The binder covers a surface of glycine transferase made largely of loops, where aromatic side chains and a glycine-rich stretch lie beside strands bearing charged and nonpolar residues.

Target sequence: MKVGIMQPYFFPYIGYWQLIGAVDIFVLFDDVQYIRHGWVNRNRVLKEGGGWKYISVPLKKHSRETKIKDIEILDDLILNDFVMRNLAFYIKNKRRLPYFDETFNFLKDLLEPIKSNRLSTINEIIIKEISKYLGISTKIFASSTKGFNYDNVKQSGDWALEISKQLGATEYINPIGGIELFDREKFKISGISLNFLKPRDLKYRQLDYNFEPWLSIIDVLFFNGKENTINMLKCYEVL

The starting design is a helical, 68-residue minibinder with a C-terminal tail: MTPEEINEELRRMIKKFEKSNHNSPDDFLDIAEFYARNKGALSKEVEKEFKRFYKRYKPDFERFYFPA

All structures and outcomes here are computed predictions, and none was measured. Each variant is compared with the baseline, the best design so far. Residues belong to the binder unless marked as the target's.

## Variant 1: P67V

Problem: P67, in the tail, rests against target N174. Is P67V predicted to gain or lose affinity?

Solution: It gains predicted affinity and becomes the baseline. V67 contacts target Q7 and hydrogen-bonds to it through its backbone. Elsewhere, F66 reaches target I5 and F29, and K51 forms a salt bridge with target E180. Replacing proline frees a backbone NH, which probably helps the tail settle.

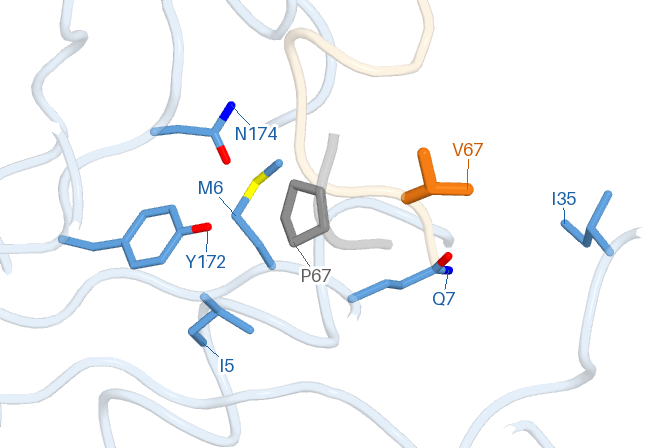
P67V is shown near target Q7 and N174, with the old side chain gray, the new one orange and target residues blue. Each close-up shows one of several predicted models, with close polar atoms joined by dashes; the text counts only contacts that most of the models share.

## Variant 2: R63Q

Problem: Tail residue R63 lies against target W39, near the like charge of target R44. Is binding expected to be worse after R63Q?

Solution: No, predicted binding is about the same, and the baseline stays. Glutamine keeps target W39 and adds target Y13, suggesting that this position does not need a charge.

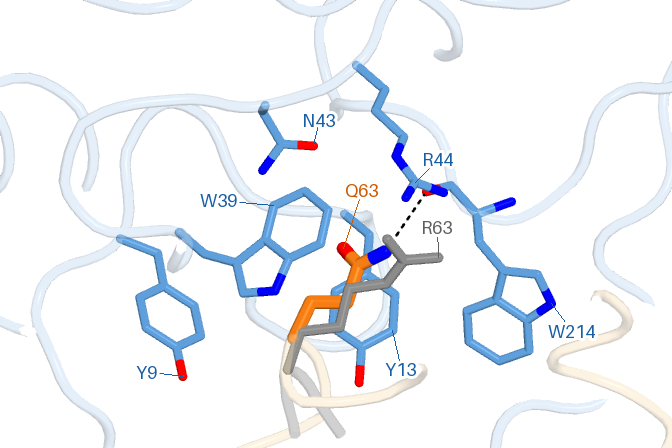
R63Q is shown with target Y13, W39 and R44.

## Variant 3: Y35R

Problem: Y35, on helix 2, contacts target I179 and E180, hydrogen-bonding to the latter. How should Y35R affect complex formation?

Solution: Complex formation is predicted to be strongly disfavoured, and the binder cannot be placed reliably. Although arginine could pair with glutamate, it apparently cannot substitute for the ring's packing.

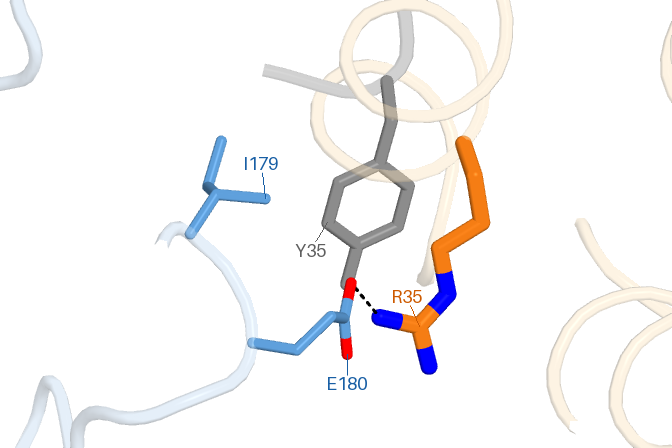
Y35R is shown with target I179 and E180.

## Variant 4: R63V

Problem: R63 still rests on target W39. Does R63V raise or lower predicted affinity?

Solution: It lowers predicted affinity. Valine makes no lasting contact, and neighbouring F64 loses target Y13. Since glutamine is tolerated, the likely cause is valine's short, branched shape rather than the missing charge.

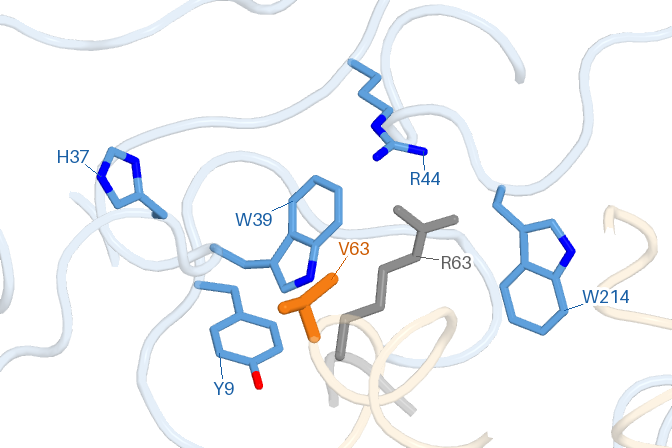
R63V is shown with target Y9, W39 and R44.

## Variant 5: A32N, E62R, Y65G

Problem: A32, on helix 2, grazes target I176 and I179. In the tail, E62 brushes target Y9, and Y65 lies over target G177, G178 and L181. Do A32N, E62R and Y65G worsen predicted binding?

Solution: No, predicted binding is far better, and this becomes the baseline. N32 packs against target I179, R62 meets target I35, and the G65 backbone hydrogen-bonds to target N174. Glycine may let the tail approach more closely, but this variant cannot divide the credit among its replacements.

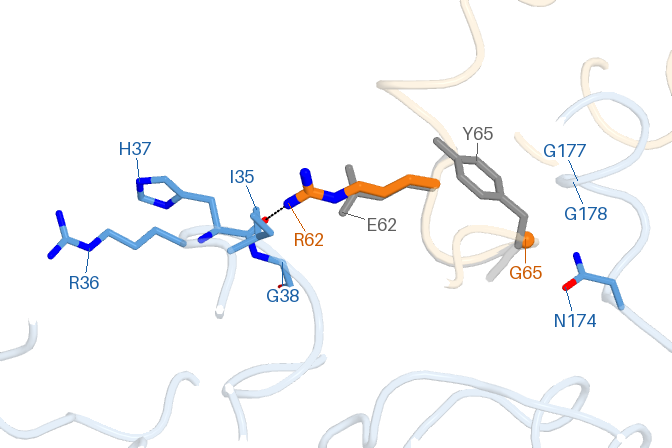
Y65G and E62R are shown with target I35, N174 and G177.

## Variant 6: E8A, Y54W, R63Q

Problem: E8, on helix 1, has no steady contact. Y54, on helix 3, covers the target loop from G177 to L181 and hydrogen-bonds to its backbone. R63 now touches target Y9 and W39 and bonds to the backbone of target W214. What do E8A, Y54W and R63Q do to complex formation?

Solution: It is predicted to be strongly disfavoured. W54 only grazes target G177, the binder shifts, and D26 loses target W214. R63Q was neutral earlier, so suspicion falls on the bulkier tryptophan, which lacks tyrosine's hydroxyl, though its effect is not isolated.

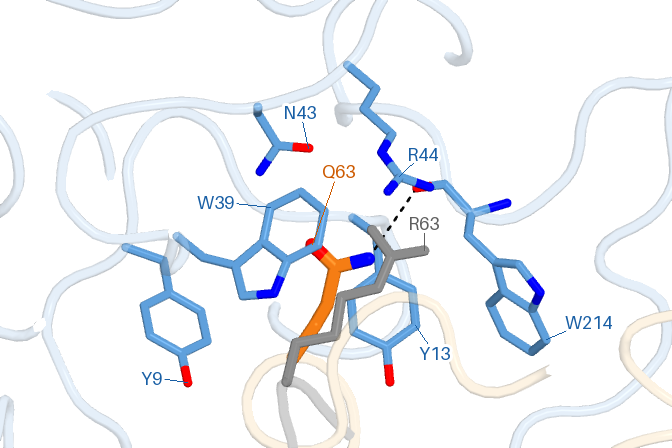
R63Q is shown with target Y13, W39 and W214.

## Variant 7: R37W, Y54S, G65N

Problem: R37, on helix 2, forms a salt bridge with target E237 and touches target L239. Y54 bonds to the backbone of target G177 and I179, and G65 to target N174. Is affinity expected to rise or fall with R37W, Y54S and G65N?

Solution: Predicted affinity falls sharply, and no dependable arrangement emerges. Losing the charge pair, the ring or glycine's flexibility could each contribute.

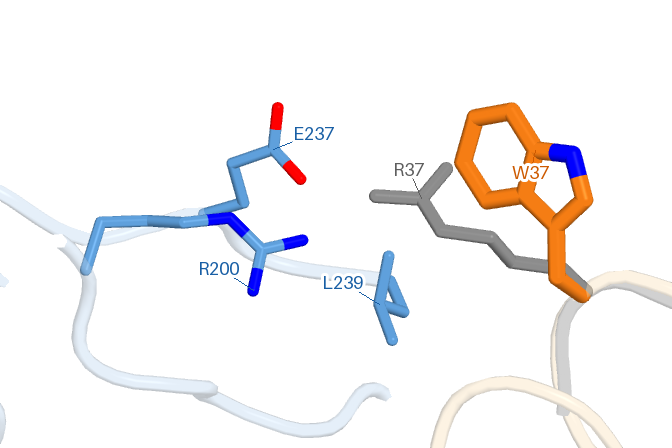
R37W is overlaid on the baseline pose near target R200, E237 and L239.

## Variant 8: R37Y, R62T, R63L

Problem: R37 pairs with target E237, R62 touches target I35, and R63 meets target Y9, W39 and W214. Is modelled binding worse after R37Y, R62T and R63L?

Solution: Yes, modelled binding is far worse. The binder's position is uncertain, so no new contacts explain the result. The arginines' reach and polar bonds may be missed.

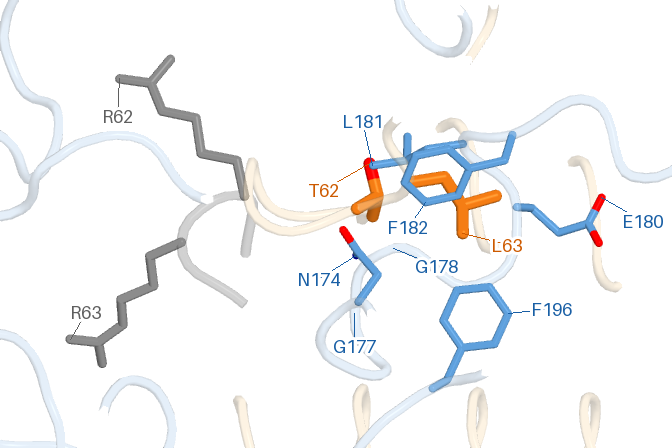
R63L and R62T are overlaid on the baseline pose, with target N174, G177 and L181.

## Variant 9: N32G, E33I, Y54H

Problem: N32 touches target I179, its neighbour E33 forms salt bridges with target K198 and R200, and Y54 covers the target's glycine-rich loop. How should N32G, E33I and Y54H affect complex formation?

Solution: It is predicted to be heavily disfavoured, with no trustworthy placement. Glycine can loosen a helix, isoleucine cannot form salt bridges, and histidine is shorter than tyrosine. Any of these may matter.

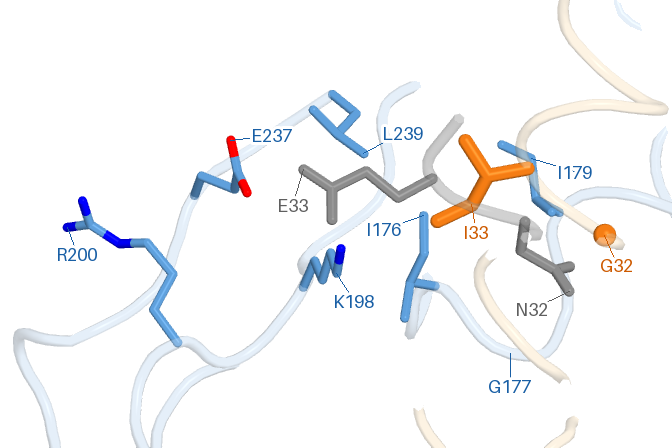
E33I and N32G are shown with target I179, K198 and R200.

## Variant 10: F28M, N32R, Y35H

Problem: Along helix 2, F28 skims target G177, N32 meets target I179, and Y35 contacts target I179 and E180. Do F28M, N32R and Y35H bring a predicted gain or loss of affinity?

Solution: They bring a large predicted loss. R32 hydrogen-bonds to the backbone of target G177, but M28 and H35 have no steady partners. The binder shifts, taking P25 and D26 off target W214. Losing Y35 is a plausible cause, given variant 3, though the other replacements may contribute.

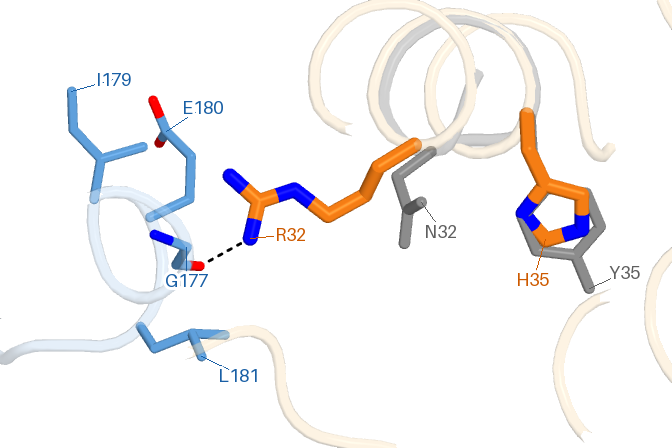
N32R and Y35H are shown with target G177, I179 and E180, the old binder overlaid on the new pose.

## Variant 11: F64R

Problem: Tail residue F64 sits against target Y13 and W214 and shares a backbone hydrogen bond with target G177. Is F64R expected to bind worse?

Solution: Yes, it is predicted to bind far worse, and no convincing complex forms. This aromatic patch probably favours a nonpolar ring over a charge that is costly to bury.

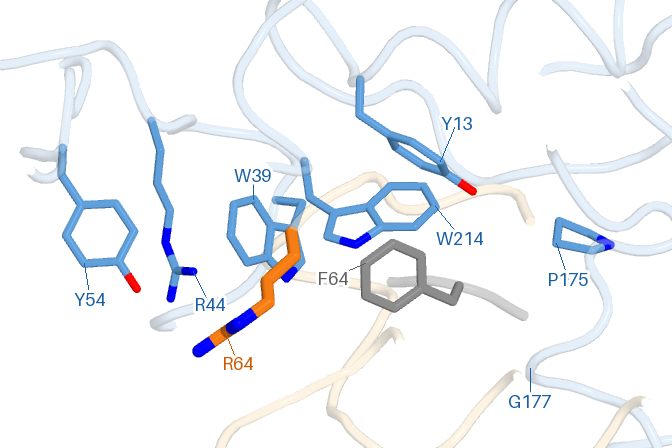
F64R is overlaid on the baseline pose near target Y13, G177 and W214.

## Variant 12: R37G, K51L, K58G

Problem: R37 pairs with target E237. On helix 3, K51 pairs with target E180 and K58 leans on target L181. What happens to complex formation with R37G, K51L and K58G?

Solution: It is predicted to be strongly disfavoured, leaving the binding mode unresolved. Lost salt bridges and helices weakened by glycine are both plausible causes.

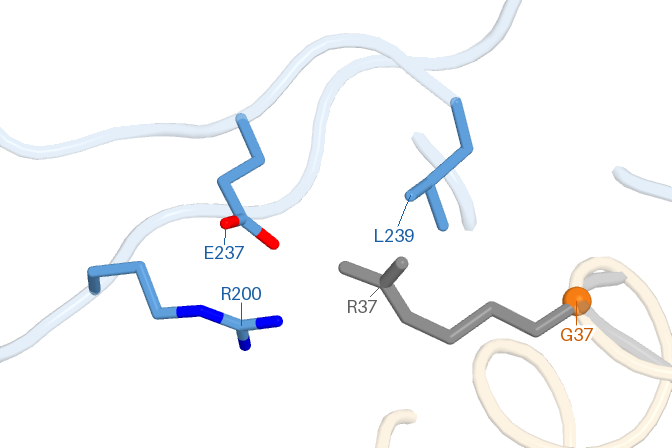
R37G is overlaid on the baseline pose near target R200, E237 and L239.

## Variant 13: G65L

Problem: The backbone of G65 hydrogen-bonds to target N174. Does G65L gain or lose predicted affinity?

Solution: It loses predicted affinity. Leucine touches target G177, but the bond to target N174 disappears, as does the bridge from K51 to target E180. The original tyrosine also lacked that backbone bond, suggesting that bulk here holds the tail away.

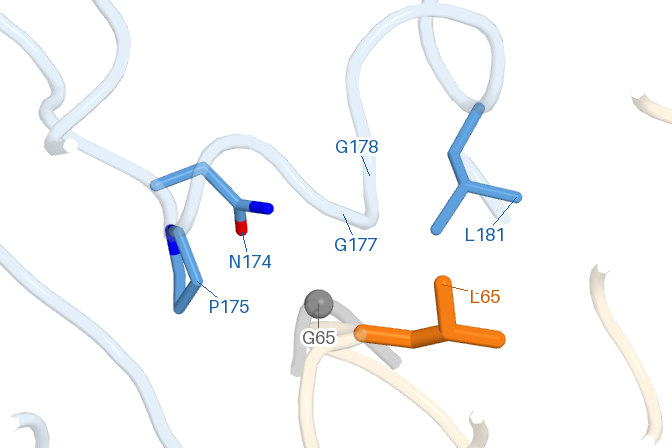
G65L is shown with target N174 and G177.

## Variant 14: K58Y

Problem: K58, on helix 3, rests against target L181. Is predicted binding worse after K58Y?

Solution: No, predicted binding is about the same, so the baseline stays. Tyrosine touches target G177 and L181, while K51 loses its bridge to target E180. These changes may offset each other.

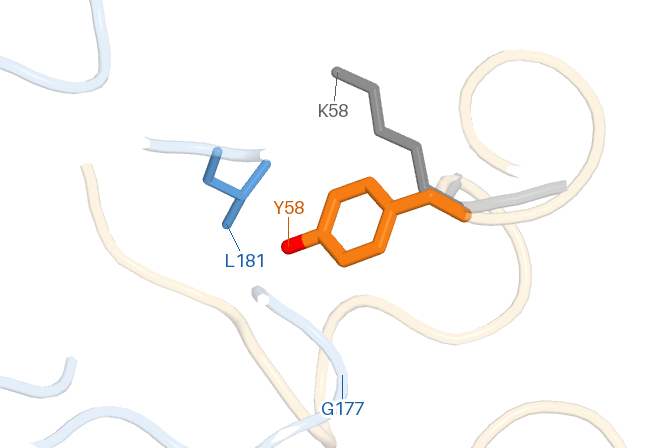
K58Y is shown with target G177 and L181.

## Variant 15: K19E, R63P, V67N

Problem: K19, on helix 1, has no steady partner, and R63 meets target Y9, W39 and W214. V67 packs against target I5 and F29 and bonds to target Q7. How should K19E, R63P and V67N affect complex formation?

Solution: It is predicted to be strongly disfavoured. P63 keeps only target W39, and N67 hydrogen-bonds to target Y172 and the backbone of target I5. G65 loses target N174, and A68 loses target W159. Proline may distort the tail, and the new polar bonds may not repay the lost nonpolar packing.

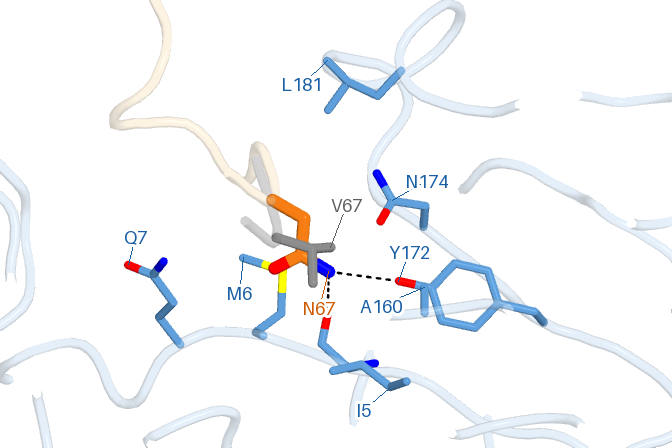
V67N is shown with target I5, Q7 and Y172.

## Variant 16: E33I, Y35W, A68L

Problem: E33 pairs with target K198 and R200, Y35 bonds to target E180, and terminal A68 nestles against target F29 and W159. Do E33I, Y35W and A68L raise or lower predicted affinity?

Solution: They lower predicted affinity greatly, and the binder has no reliable position. Lost salt bridges or crowding by larger side chains could be responsible.

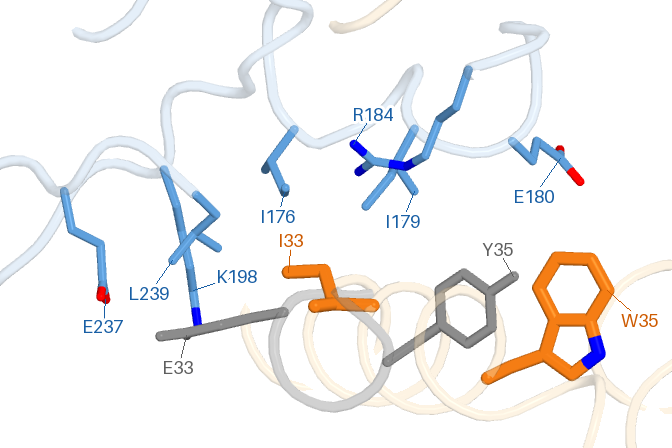
E33I and Y35W are shown with target I179, E180 and K198.

## What this target wants

The best design is variant 5, which carries A32N, E62R, Y65G and P67V and is predicted to bind far better than the start.

Final sequence: MTPEEINEELRRMIKKFEKSNHNSPDDFLDINEFYARNKGALSKEVEKEFKRFYKRYKPDFRRFGFVA

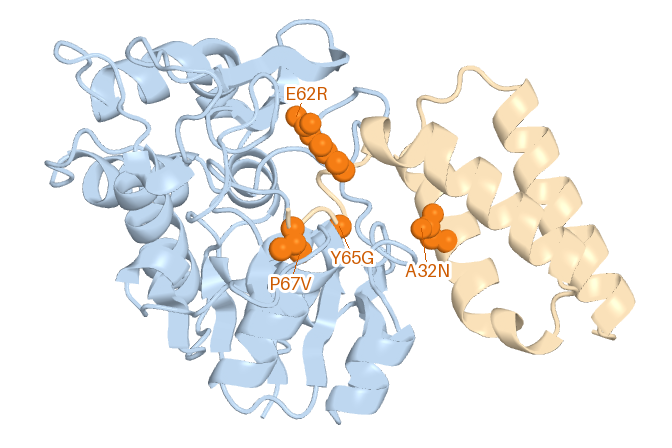
The final complex shows the target in pale blue and the binder in pale orange, with side chains that differ from the start as orange spheres.

In the tail, the predictions favour a backbone free to hydrogen-bond, with glycine at 65 beside target N174 and valine at 67 beside target I5, Q7 and F29. They also favour phenylalanine at 64 against target Y13 and W214, and a side chain at 63 that reaches target W39, such as arginine or glutamine.

On the helices, they favour keeping Y35 against target I179 and E180, while position 58 accepts lysine or tyrosine. Y54 on the target's glycine-rich loop and the salt bridges of E33 and R37 also look worth preserving, although these were changed only in combination.

The predictions argue against arginine at 35 or 64, valine at 63, bulk at 65 and proline at 67.